A nanobody against a biotin/lipoyl-containing protein from Pseudoramibacter alactolyticus

Target sequence: MRMGAFRDIPSVILQRHRRCGIAKQFGKEQSMKQINMPKYGATMEEGEVTKWLVKVGDKVEKGDPIAEIESEKLSNTLEALESGTVKELLVEEGGEAKVGDPIMILE

Starting nanobody (VHH, 113 residues): DVQLQASGGGSVQAGGSLRLSCVASQNIEIFSLLGWYRQVPGSQRERVALIAGDLLIYAGSVEGRFTISRDNAKNSIYLQMNNLKPEDSAVYYCRAAGPNGYWGQGTQVTVSS

All structures and binding outcomes here were computed, not measured. Numbering is sequential along each chain and follows no antibody scheme.

The site centered on the target's strands and loops from Leu53 to Pro65. In the binder's CDR1, Ser32 sat by target Val54, Lys55 and Asp58, and Leu33 lay against target Asp64 and Pro65. CDR2 placed Leu50 and Ile57 on that proline and Ala52 on target Leu53. Framework Arg47 reached the target's Gly63 backbone and Glu79. In CDR3, Arg95 formed salt bridges with target Glu61 and Asp64, and Gly98 met target Lys59. Each round made one substitution in the current lead, the best design up to that point.

Round 1. G98K was likely a major setback for predicted binding. Binder Gly98 had made a main-chain hydrogen bond with the backbone of target Lys59, and with lysine the nanobody could not be placed reliably. Such a close approach to a strand may leave no room for a side chain.

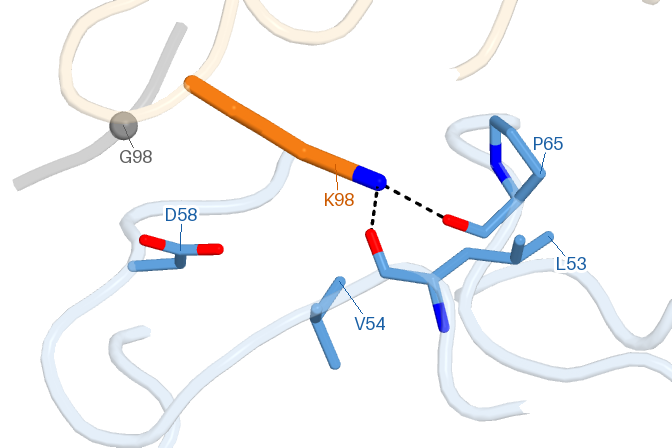
G98K near target Leu53, Val54, Asp58 and Pro65, with the old residue gray, the new one orange and the target's residues blue. Only one of the repeated predictions is pictured each time, with dashes for its possible hydrogen bonds; a bond that most other predictions lack is treated as absent in the text.

Round 2. The model output for P99Q was severely impaired binding. Binder Pro99 had only grazed target Gly57, Asp58 and Lys59, yet glutamine left the binding orientation uncertain. Those contacts hardly explain the loss; perhaps the proline ring held CDR3 in shape.

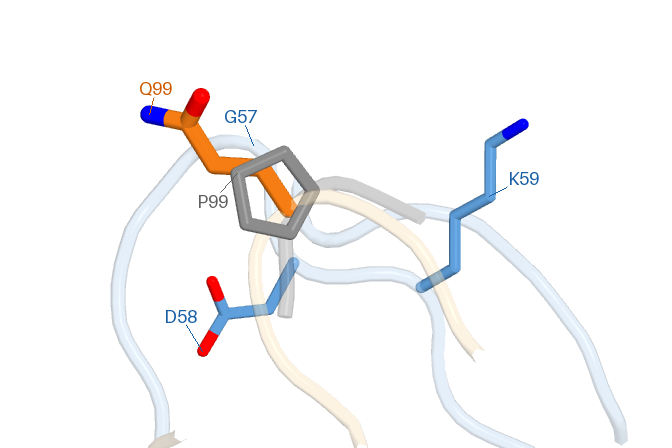
P99Q beside target Gly57, Asp58 and Lys59.

Round 3. When G98S was modeled, the complex was greatly destabilized. No dependable arrangement replaced the one in which binder Gly98 paired with target Lys59. Serine is small and uncharged, so the length and charge of lysine were probably not the whole problem in round 1.

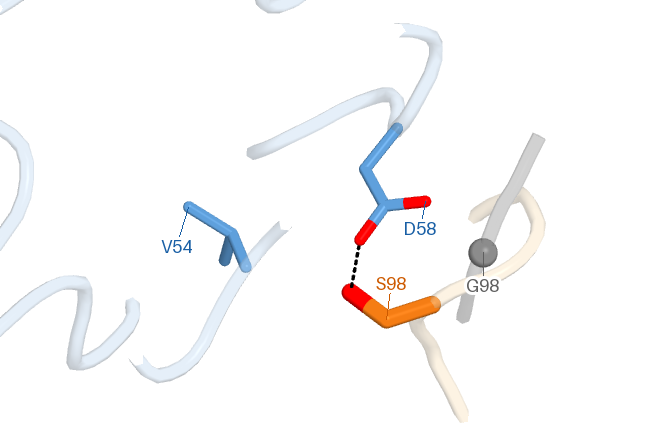
G98S with target Val54 and Asp58.

Round 4. In the S32T variant, predicted recognition of the target was far poorer than in the current lead. Binder Ser32 had rested against target Val54 and hydrogen-bonded to Lys55 and Asp58. Threonine kept the Asp58 bond but lost Val54 and merely leaned on Lys55, suggesting that its extra methyl group disturbed a tight fit. A new contact between binder Leu55 and target Glu68 did not compensate.

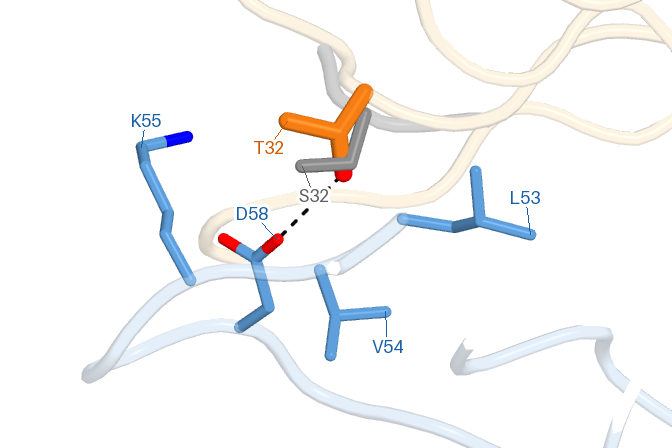
S32T among target Leu53, Val54, Lys55 and Asp58.

Round 5. Within the binder, the S32M change sharply decreased predicted affinity. Methionine lay against target Leu53 and gave up serine's contacts with Val54, Lys55 and Asp58. Nonpolar packing was apparently a poor exchange for well-placed hydrogen bonds.

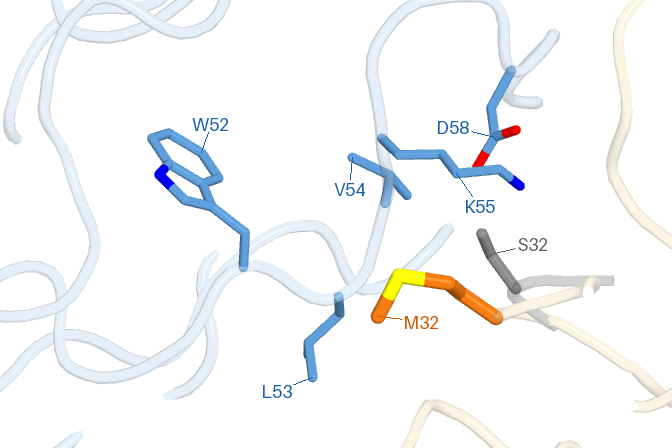
S32M with target Trp52, Leu53, Val54, Lys55 and Asp58.

Round 6. With N100G, predicted binding improved, and this variant became the current lead. Binder residue 100 only brushed target Lys59 before and after, so direct contacts do not account for the gain. Glycine may have let the CDR3 turn adopt a less strained shape.

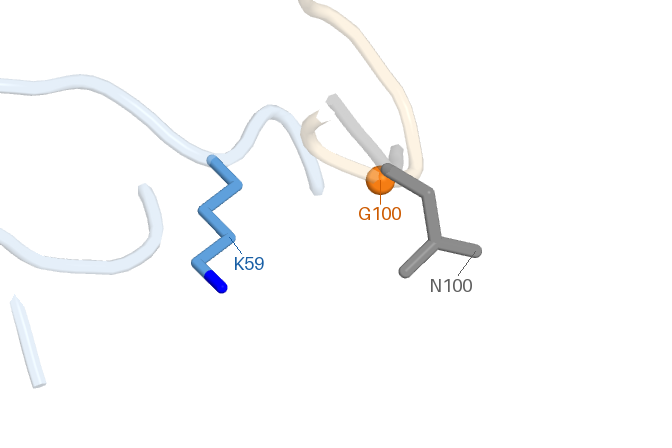
N100G next to target Lys59.

Round 7. G98S, now made alongside N100G, was likely a severe setback for modeled binding. The complex became uncertain, and with it the backbone bond to target Lys59. A glycine at binder position 100 apparently could not stand in for the one at 98.

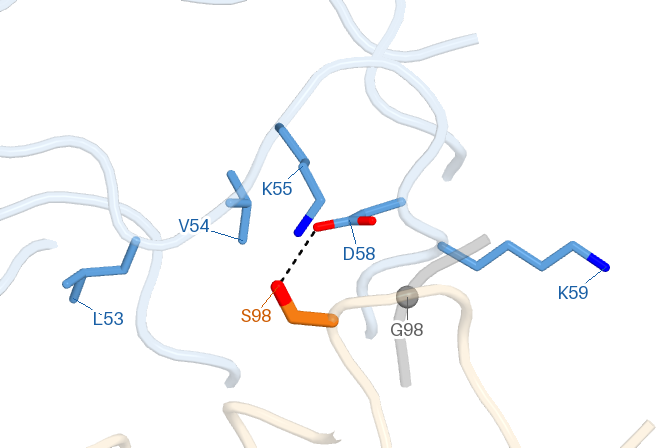
G98S with target Leu53, Val54, Lys55, Asp58 and Lys59.

Round 8. For R95Y, the model returned badly impaired binding. In the current lead, binder Arg95 lay along target Glu61 and formed a salt bridge with Asp64. Tyrosine touched both acids and hydrogen-bonded to Asp64, which also gained a bond from binder Tyr37. These neutral interactions presumably could not replace a positive charge at an acidic patch.

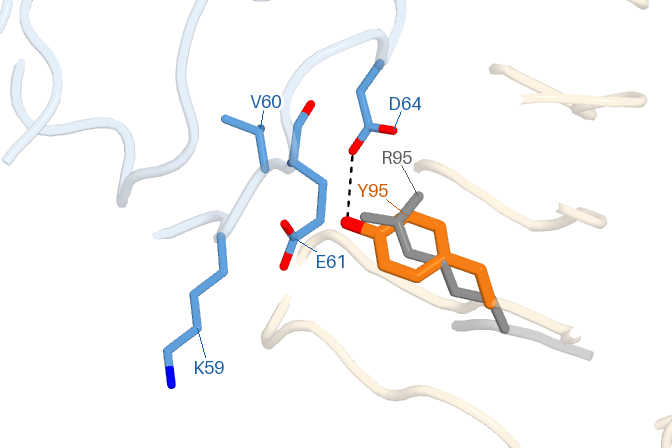
R95Y facing target Lys59, Val60, Glu61 and Asp64.

Round 9. When I30Y was modeled, the complex was about as stable as before, and Ile30 was retained. A backbone hydrogen bond from binder Ile30 to target Lys55 gave way to a glancing contact, which suggests that this bond contributed little.

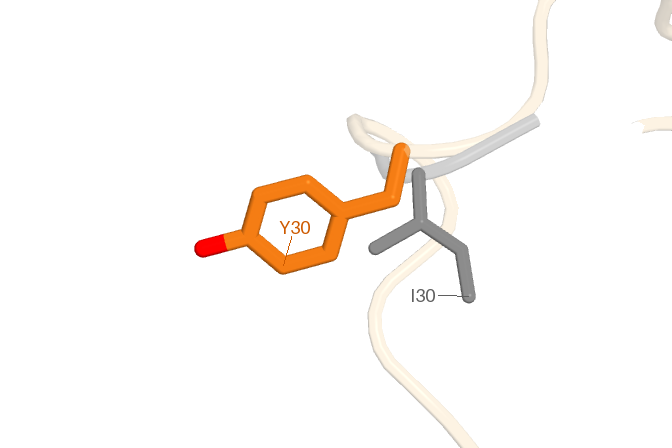
I30Y, with no target residue near enough to be drawn.

Round 10. In the G101H variant, predicted recognition was poorer than in the current lead. Binder Gly101 had scarcely reached target Lys59, whereas histidine lay across Lys59, Val60 and Glu61 and hydrogen-bonded to Glu61 and the Lys59 backbone. However, binder Ser32 lost its packing against target Val54, as did binder Arg95 against target Glu61. Accommodating the ring and its bonds may have shifted the rest of the interface.

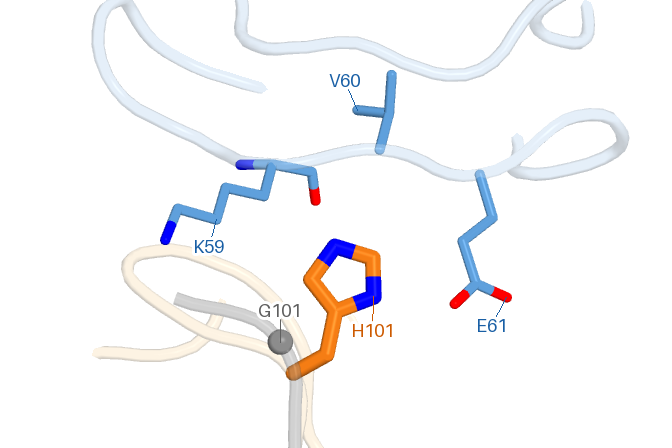
G101H beside target Lys59, Val60 and Glu61.

Round 11. The binder's S32P change greatly decreased its computed affinity. Proline only skimmed target Leu53 and Asp58, losing serine's hydrogen bonds and its Val54 contact, and the bond from binder Ile30 to target Lys55 went too. Proline has no hydroxyl or amide hydrogen to offer, and it may also have bent CDR1.

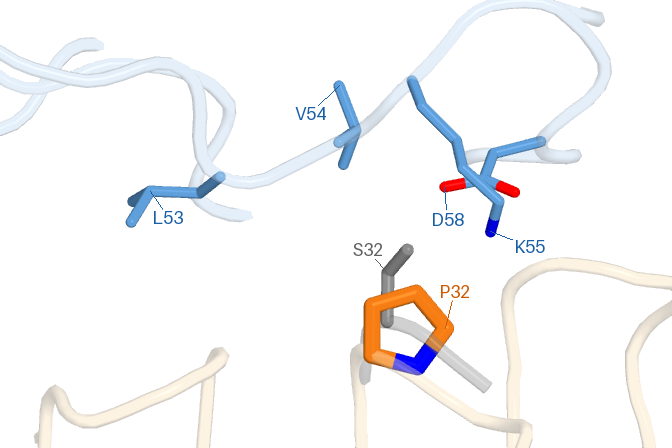
S32P among target Leu53, Val54, Lys55 and Asp58.

Round 12. With G101L, predicted binding improved, and the substitution joined N100G in the current lead. Where glycine had made almost no contact, leucine settled against target Lys59 and Glu61, plausibly on the nonpolar stems of their side chains. Like histidine, it cost binder Arg95 its packing against target Glu61, but binder Ser32 stayed on target Val54. Leucine thus seemed to add surface with less disturbance.

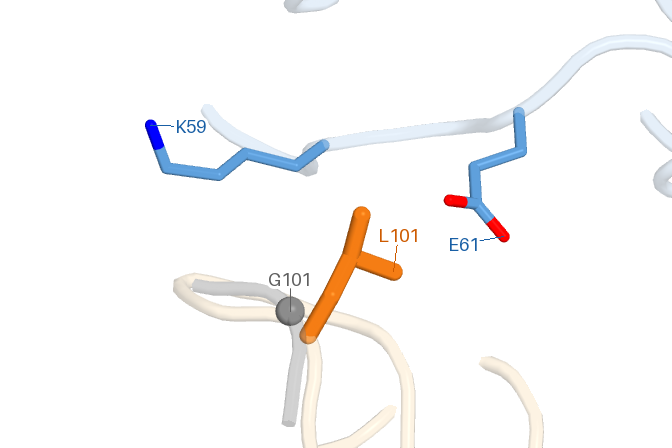
G101L beside target Lys59 and Glu61.

Round 13. L33I was likely a wash for predicted binding and was not carried forward. Either side chain at binder position 33 covered target Val54, Asp64 and Pro65, so this patch seemed indifferent to branching in a hydrophobic residue of this size.

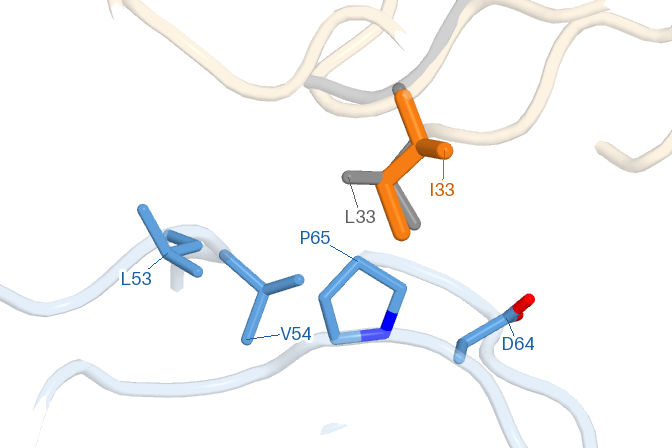
L33I with target Leu53, Val54, Asp64 and Pro65.

Round 14. The model output for G98S, on the lead carrying N100G and G101L, was heavily impaired binding. The lead had paired binder Gly98 with target Lys59, but the variant had no trustworthy placement. The added packing from binder Leu101 was evidently too little to make serine tolerable.

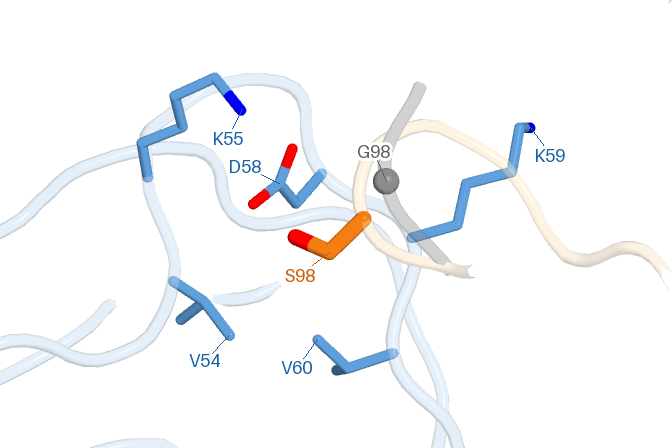
G98S laid onto the earlier design's pose, with target Val54, Lys55, Asp58, Lys59 and Val60.

Round 15. When G98A was modeled, the complex was strongly destabilized. A single methyl group at the backbone contact with target Lys59 left the binding mode unresolved. Either space was very tight, or the loop needed backbone angles that only glycine adopts easily.

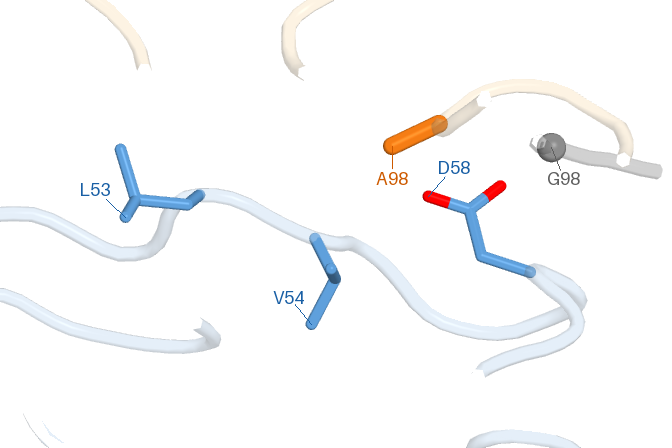
G98A near target Leu53, Val54 and Asp58.

Round 16. In the S32G variant, predicted recognition fell far below that of the current lead. Serine's contacts vanished, leaving a faint touch on target Leu53. Binder Ile30 also lost its bond to target Lys55, and binder Leu33 came off target Val54. Small size alone was therefore insufficient, and the hydroxyl probably helped seat this stretch of CDR1.

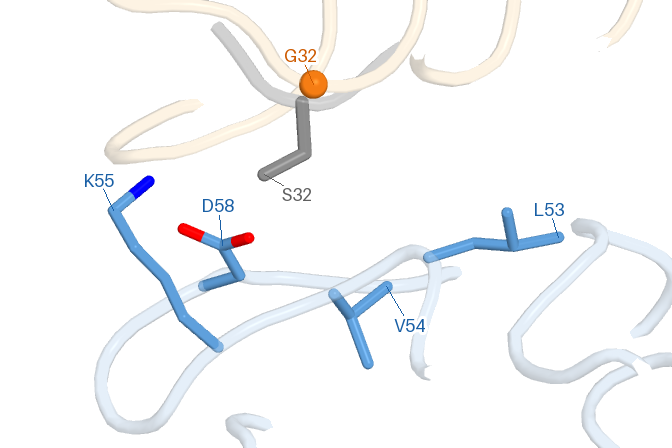
S32G among target Leu53, Val54, Lys55 and Asp58.

Round 17. Within the binder, L33G steeply decreased expected affinity. Leucine had spanned target Val54, Asp64 and Pro65, while glycine kept no consistent contact. Given that isoleucine was tolerated, the likely cause was the loss of hydrophobic bulk.

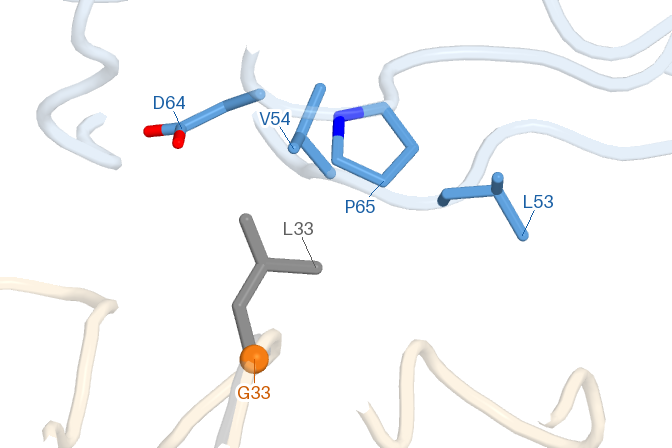
L33G with target Leu53, Val54, Asp64 and Pro65.

Round 18. With S32I, predicted binding weakened drastically, and no convincing complex emerged. Isoleucine branches like threonine and lacks a hydroxyl, so it probably both crowded the site and forfeited serine's bonds to target Lys55 and Asp58.

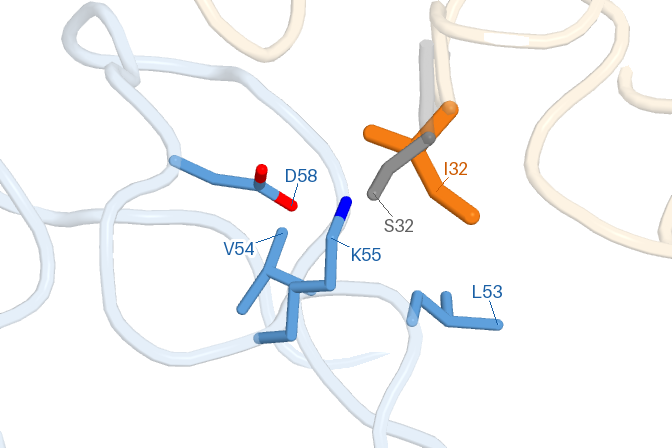
S32I near target Leu53, Val54, Lys55 and Asp58.

Round 19. G98P was likely a large setback for predicted binding, with the nanobody's position left in doubt. Proline restricts the backbone and removes its amide hydrogen, either of which could prevent the pairing that glycine made with target Lys59.

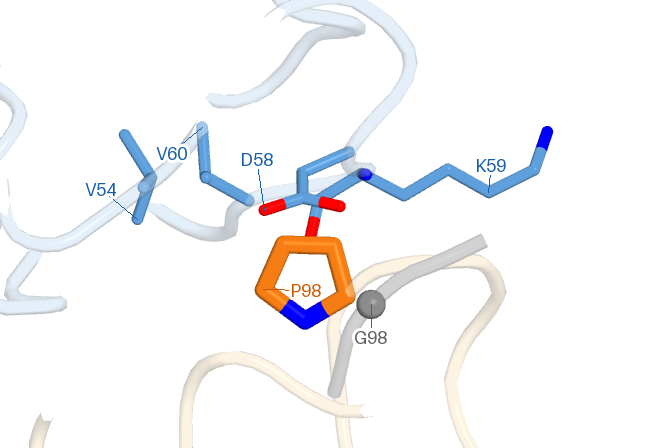
G98P laid onto the earlier design's pose, with target Val54, Asp58, Lys59 and Val60.

The best design overall carried N100G and G101L. It was predicted to bind far better than the starting nanobody, and its interface was modeled with confidence.

Final sequence: DVQLQASGGGSVQAGGSLRLSCVASQNIEIFSLLGWYRQVPGSQRERVALIAGDLLIYAGSVEGRFTISRDNAKNSIYLQMNNLKPEDSAVYYCRAAGPGLYWGQGTQVTVSS

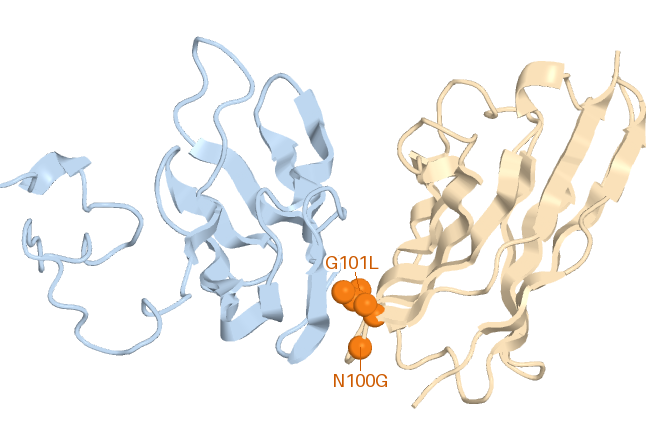
The whole final complex, with the target pale blue, the binder pale orange and the side chains that differ from the start as orange spheres.

The predictions favored a binder built around Ser32 and Gly98. Position 32 needed a small hydroxyl side chain for target Lys55 and Asp58, and position 98 needed glycine for backbone pairing with target Lys59. Every replacement tried at either position was very costly. The models also favored an aliphatic residue the size of leucine or isoleucine at binder position 33, over target Val54, Asp64 and Pro65, and a positively charged arginine at 95, facing target Glu61 and Asp64.

Further along CDR3, the preferred residues were Pro99 and Gly100, probably for loop shape, followed by a nonpolar Leu101 against target Lys59 and Glu61. Binder position 30 accepted isoleucine or tyrosine. The remaining contacts were never tested by substitution: binder Arg47 with target Gly63 and Glu79, binder Leu50 and Ile57 with target Pro65, and binder Ala52 and Leu55 with target Leu53.

The predictions argued against enlarging or removing the binder's side chain at 32, adding one at 98, stripping the bulk from 33, or giving up the charge at 95 or the proline at 99. They also cautioned against new contacts that come at the expense of how CDR1 sits on the target.